# Editing a nanobody against ribonuclease P protein component 2

The target, ribonuclease P protein component 2 from Methanobacteriales: MKILPPTLRVPRRYIAFEVISERELSREELVSLIWDSCLKLHGECETSNFRLWLMKLWRFDFPDAVRVRGILQCQRGYERRVMMALTCAHHHSGVRVAIHILGLSGTIRSATQKFIKPSKKDKY

The starting nanobody: QWQLVESGGGLVQAGGSLRLSCTASGFTVSNRLTGWYRQTAGNEREWVAFILTDGSTRYADSVKGRFTISRDNAKNTVYLQMNSLKPEDTAVYYCATLSTSGPFEWSWGQGTPVTVSS

Here is the predicted structure of the unmutated complex.
Amino acid sequence: MKILPPTLRVPRRYIAFEVISERELSREELVSLIWDSCLKLHGECETSNFRLWLMKLWRFDFPDAVRVRGILQCQRGYERRVMMALTCAHHHSGVRVAIHILGLSGTIRSATQKFIKPSKKDKY
Amino acid sequence: QWQLVESGGGLVQAGGSLRLSCTASGFTVSNRLTGWYRQTAGNEREWVAFILTDGSTRYADSVKGRFTISRDNAKNTVYLQMNSLKPEDTAVYYCATLSTSGPFEWSWGQGTPVTVSS
């Protein structure tokens, strides 16, 4: 008997966030930043329960910084722990970073509409 | 695509040492969380150690003080130095990295068996 995939058994939440960094971070670097941040604060056992998935990324051109906005899926009930870990990040891959939480939603569409949509179109 | 290749397993007497190696291709180990898990027959894989992208390390309580994880970026290789080995360390050891294209799930190498005899 196979265990059902966790995504079929638990509700999801969607965290809208923005990364501000000294240089653009690749998707691979962003995944590592997110997971490393959770691991540092919560450890392996707790982090594996978060069921993280980096859903979407948008790059926005601002005069003063490289900014990437994204939507991170997590398991319902863990959103505060994930958000706390993200806000503790200050360096990654040799550069300064900051992660700001833009908001939380029950769907990707709602998260995008409420928290991501400055006037620029999605580029990713 | 990417690969993880483990080596260095074998038979060793209790109290002995082994050094496991995990060489990556298709990605750079310093850019991805990499670590070690182990599995005994009939059990789920157990976490052993991680090395984070900033070089900091984390260990399971059962191996703290005996095992050391390290990374050689020039060789794109992660190591697990296992000292003071005990029979309960007998397992297949898997190198693991976090998937970046879907859910944050572990992807594994083929594993390298370690047997610790008394």

The site is largely helical. Target Val31, Trp35 and Leu39 offer nonpolar surface, bordered by the charged Glu28, Asp36, Lys40 and Glu44. The nanobody's CDR3 loop lies around target Trp35, and its CDR2 faces target Asp36, Leu39 and Lys40.

Numbering is sequential along each chain, and residues belong to the nanobody unless marked as the target's. All structures and binding outcomes here are computer predictions, not measurements. Each variant is built on and compared with the current lead, initially the starting nanobody.

## Asparagine 31 to lysine, arginine 32 to tryptophan, leucine 98 to valine

Together these edits are computed to be unfavorable. In the current lead, CDR1's Asn31 makes a backbone hydrogen bond with target Ser32, Arg32 pairs with target Glu28, and Leu98 rests on target Trp35. The variant has no reliable pose, and no single edit can be blamed.

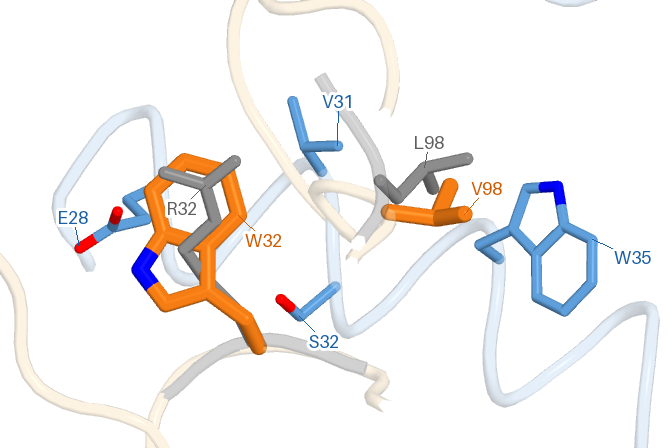
Leucine 98 to valine and arginine 32 to tryptophan, overlaid on the earlier pose, with old side chains gray, new ones orange, and target residues including Glu28 and Trp35 blue. Dashes in these pictures mark polar contacts in a single prediction; the text counts only contacts that most of the models share.

## Glycine 102 to isoleucine

This CDR3 edit is computed to be unfavorable. Glycine only grazes target Trp53, and the variant cannot be placed with confidence. The loop may need glycine's small size or backbone freedom.

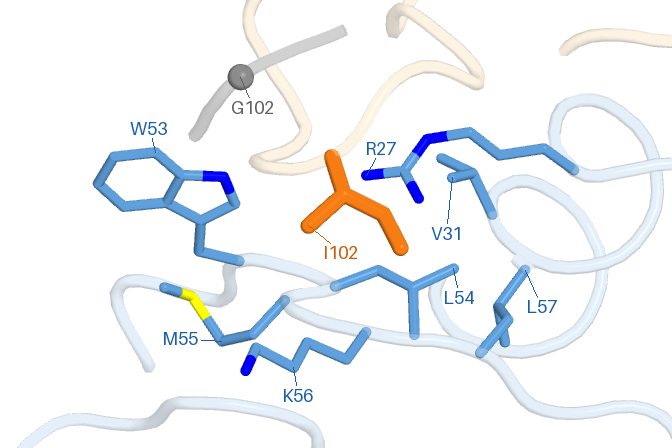
Glycine 102 to isoleucine, overlaid on the earlier pose near target Trp53 and Leu54.

## Aspartate 54 to tyrosine

Tyrosine here is computed to be strongly favorable, and the variant becomes the current lead. This CDR2 position trades a salt bridge with target Lys40 for packing against target Glu29. Elsewhere, Arg58 pairs with target Asp36, framework Tyr37 and Trp47 gain packing, and Asn31 and Arg32 lose their bonds to the target. The benefit may come from this wider rearrangement.

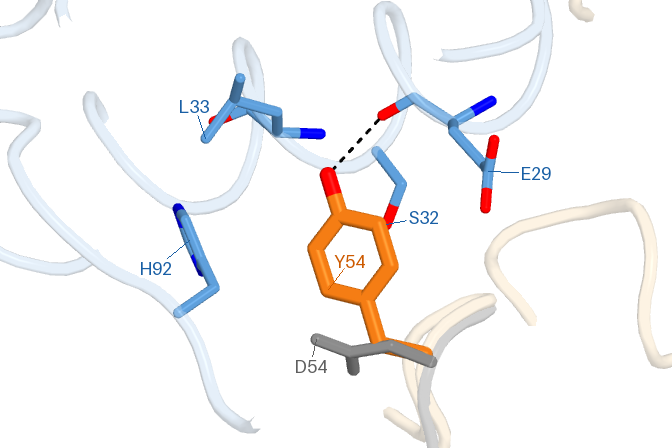
Aspartate 54 to tyrosine near target Glu29 and His92, with the old binder overlaid on the new pose.

## Tryptophan 106 to methionine

The swap is computed to be neutral and is not kept. Either CDR3 side chain lies against target Trp35, suggesting that a flexible nonpolar chain can stand in for the ring.

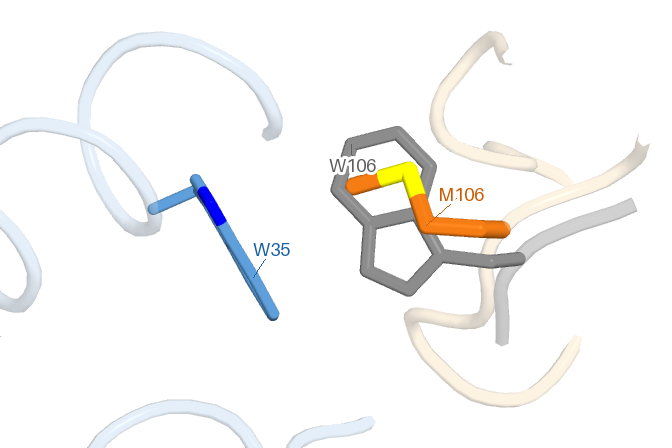
Tryptophan 106 to methionine beside target Trp35.

## Arginine 58 to histidine

Histidine at this CDR2 position is computed to be unfavorable. It still touches target Leu39 but gives up the salt bridge to target Asp36, while Trp47 and Tyr54 lose packing. These losses seem to outweigh any relief from removing a positive charge near target Lys40.

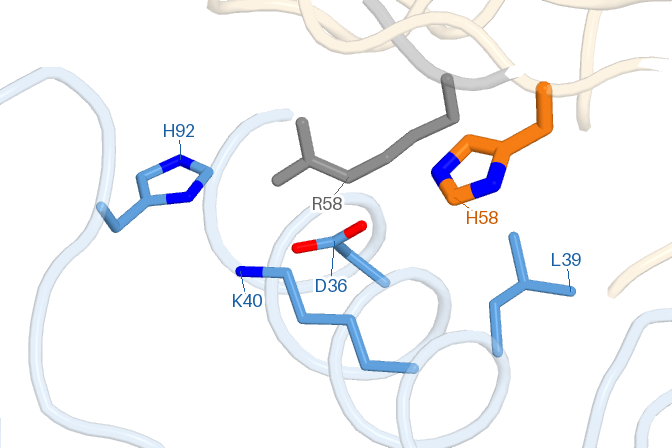
Arginine 58 to histidine near target Asp36, Leu39 and Lys40.

## Leucine 52 to phenylalanine

This edit is computed to be favorable and joins Tyr54 in the current lead. Leucine packs against target Asp36, whereas phenylalanine also reaches target Ser32 and Trp35. The broader ring probably covers more of the helix. Nearby, Tyr54 moves from target Glu29 to target Ser32.

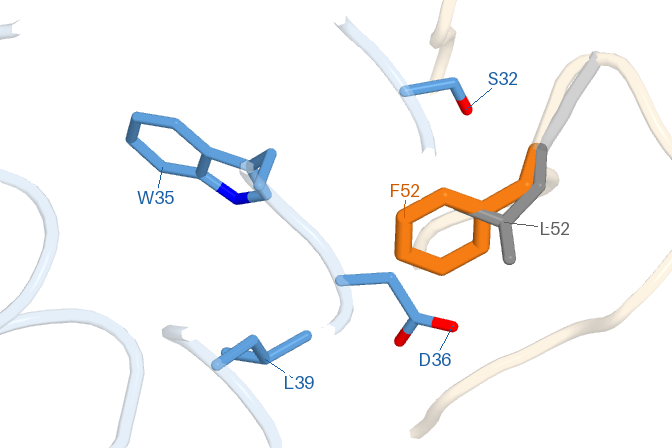
Leucine 52 to phenylalanine with target Ser32, Trp35 and Asp36.

## Leucine 98 to alanine

Shortening this side chain is computed to be strongly unfavorable. Leucine contacts target Trp35, and with alanine no dependable pose emerges. With these neighbors, a methyl group may leave too much space unfilled.

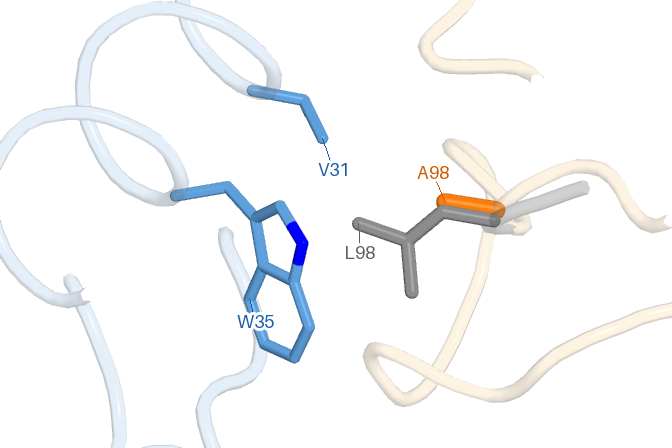
Leucine 98 to alanine near target Val31 and Trp35.

## Asparagine 31 to threonine, tyrosine 54 to aspartate, tryptophan 106 to methionine

The combination is computed to be about neutral, so the current lead stands. Thr31 makes a backbone hydrogen bond with target Ser32, and Met106 stays against target Trp35. Asp54 exchanges tyrosine's contacts with target Ser32, Asp36, His92 and Ser93 for a salt bridge to target Lys40. Gains and losses may cancel.

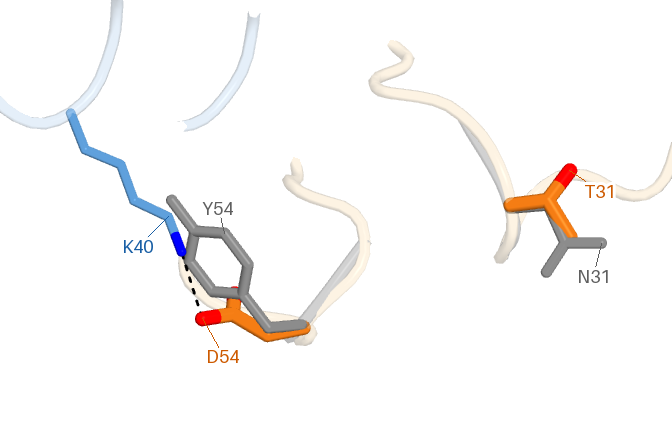
Tyrosine 54 to aspartate and asparagine 31 to threonine, with target Lys40 and the old binder overlaid on the new pose.

## Threonine 100 to aspartate

Aspartate in this part of CDR3 is computed to be strongly unfavorable. Threonine makes a backbone hydrogen bond with target Arg27 and sits against target Glu28. The variant's placement is uncertain, but repulsion from that glutamate is plausible.

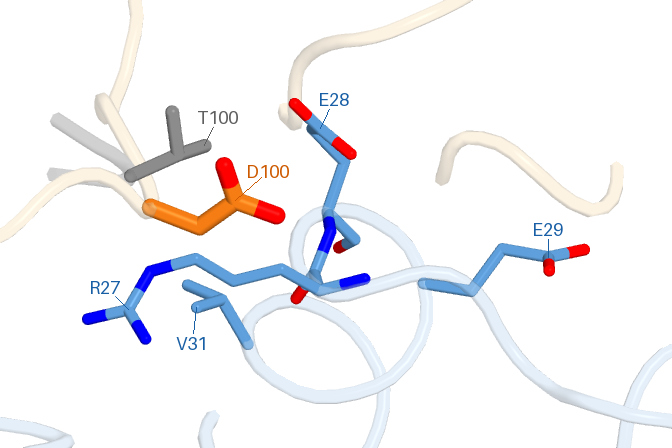
Threonine 100 to aspartate, overlaid on the earlier pose near target Arg27 and Glu28.

## Tyrosine 54 to aspartate, leucine 98 to alanine, tryptophan 106 to methionine

This set is computed to be favorable, and all three edits enter the current lead. The pose shifts: Asp54 pairs with target Lys40, Phe52 gains target Leu39 and Lys40, and Leu33 moves from target Trp35 to target Leu39. Ala98 and Met106 both contact target Trp35.

Alanine 98 is costly alone, so its effect depends on context. The shifted pose may let smaller side chains fit around target Trp35, though the credit belongs to the combination.

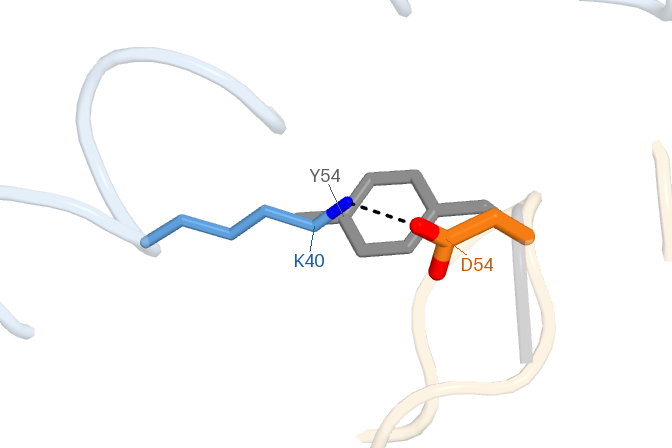
Tyrosine 54 to aspartate beside target Lys40, with the old binder overlaid on the new pose.

## Serine 99 to aspartate, threonine 100 to serine, phenylalanine 104 to isoleucine

These CDR3 edits are computed to be unfavorable. Position 99 loses its backbone hydrogen bond with target Trp35, and position 100 moves from target Glu28 to target Val31. Ile104 misses target Ile34, Trp53 and Leu72, which the ring reaches. A regained salt bridge from Arg32 to target Glu28 apparently cannot compensate.

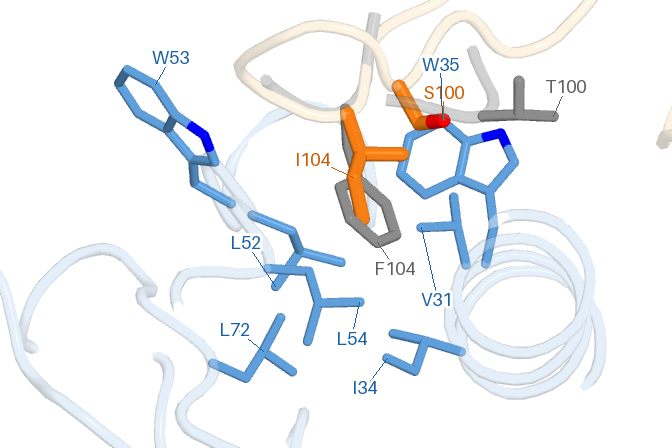
Phenylalanine 104 to isoleucine and threonine 100 to serine near target Val31, Trp35 and Leu72.

## Glutamate 105 to arginine

Reversing this CDR3 charge is computed to be strongly unfavorable. Glutamate only brushes target Trp35, and the variant has no trustworthy pose. The contacts do not explain the result.

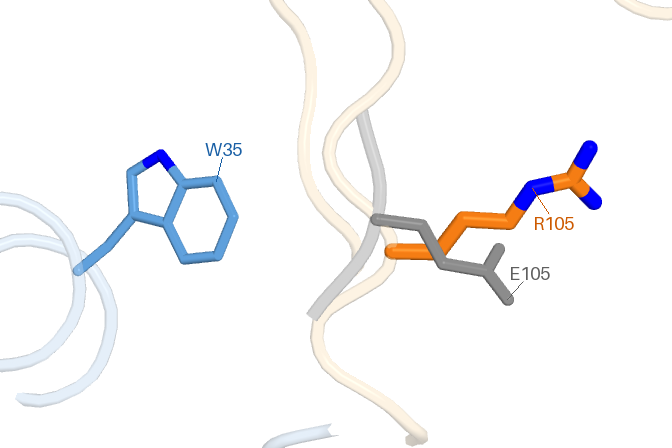
Glutamate 105 to arginine near target Trp35.

## Phenylalanine 52 to tryptophan, serine 101 to arginine, glycine 102 to aspartate

As a group, these edits are computed to be strongly unfavorable. In the current lead, Phe52 lies across target Asp36, Leu39 and Lys40, while Ser101 and Gly102 make little contact. Crowding or a distorted CDR3 could be responsible, but the pose is uncertain and the effects cannot be separated.

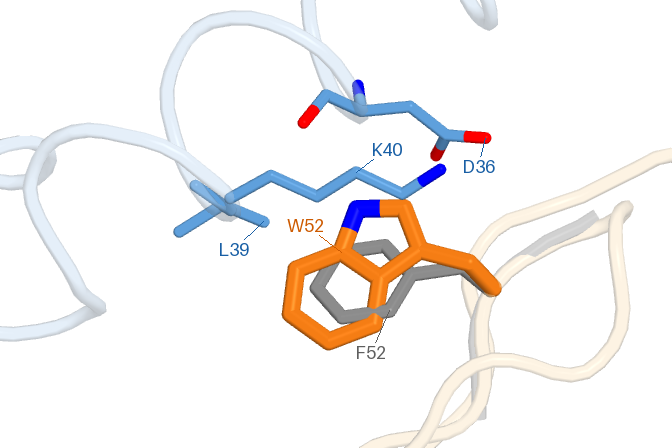
Phenylalanine 52 to tryptophan, overlaid on the earlier pose near target Asp36, Leu39 and Lys40.

## Glycine 102 to isoleucine, revisited

On the current lead, this edit is computed to be strongly unfavorable. Isoleucine packs against target Trp53, which glycine only skims, so added contact is no guarantee of improvement. A branched side chain may strain the loop.

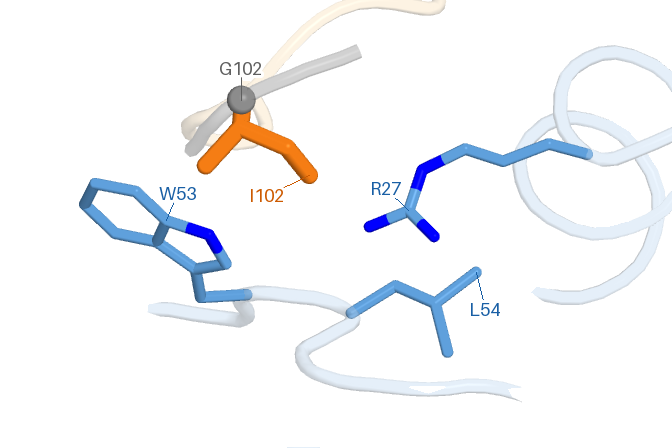
Glycine 102 to isoleucine near target Arg27, Trp53 and Leu54.

## Phenylalanine 52 to aspartate

An acid here is computed to be strongly unfavorable, and no reliable pose results. The edit removes the ring covering target Leu39 and probably puts negative charge against target Asp36.

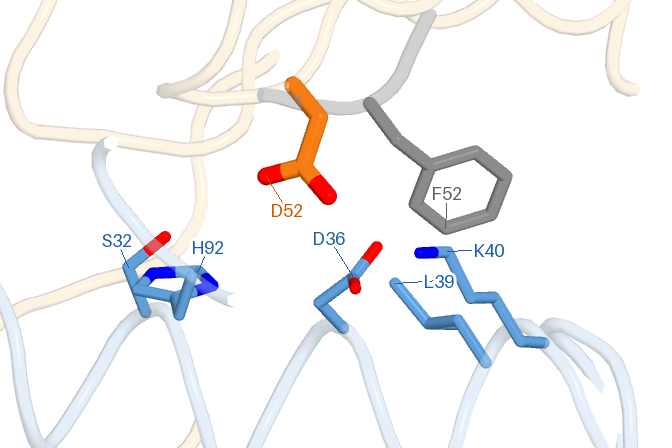
Phenylalanine 52 to aspartate near target Asp36, Leu39 and Lys40.

## Phenylalanine 104 to alanine

Removing this ring is computed to be strongly unfavorable. Alanine keeps the backbone hydrogen bond with target Leu52 but loses target Val31, Ile34, Trp53 and Leu72. Ser99 also loses its bond to target Trp35. The likely cost is a vacated hydrophobic pocket.

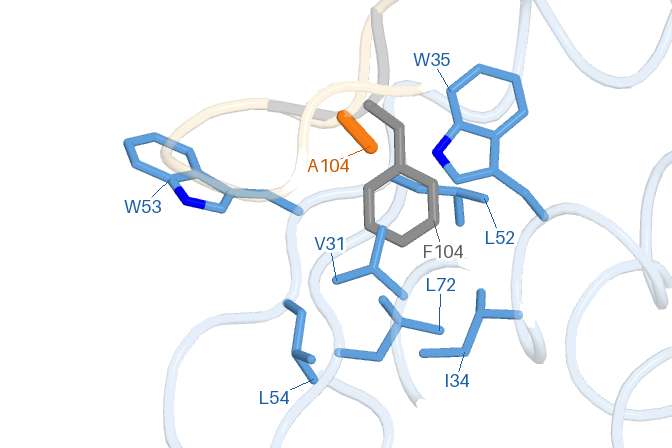
Phenylalanine 104 to alanine among target Val31, Ile34, Trp35, Trp53 and Leu72.

## What the target wants from a binder

The best design overall: QWQLVESGGGLVQAGGSLRLSCTASGFTVSNRLTGWYRQTAGNEREWVAFIFTDGSTRYADSVKGRFTISRDNAKNTVYLQMNSLKPEDTAVYYCATASTSGPFEMSWGQGTPVTVSS

It carries leucine 52 to phenylalanine, leucine 98 to alanine and tryptophan 106 to methionine. Its interface is modelled with confidence, and its predicted binding is far better than that of the start.

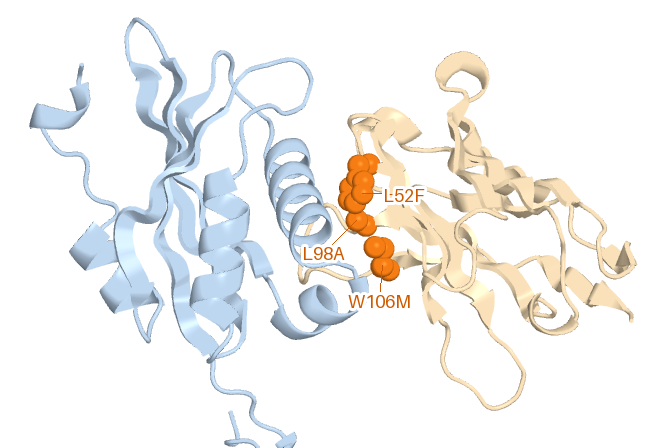
The final complex, with the target pale blue, the binder pale orange and side chains that differ from the start as orange spheres.

The predictions favor two aromatic anchors: Phe104 in the pocket beside target Trp35, and Phe52 across target Asp36, Leu39 and Lys40. Leu33 and Phe50 add packing, while Thr53, Asp54 and Tyr37 provide polar partners for target Asp36, Lys40 and Glu44, respectively. Position 54 can also take tyrosine, depending on its neighbors.

Against target Trp35, they favor nonpolar side chains at 98 and 106, with alanine 98 faring well only alongside Asp54 and Met106. They also favor keeping Arg58, Gly102 and Glu105, and avoiding aspartate at 52 or 100 and a small side chain at 104.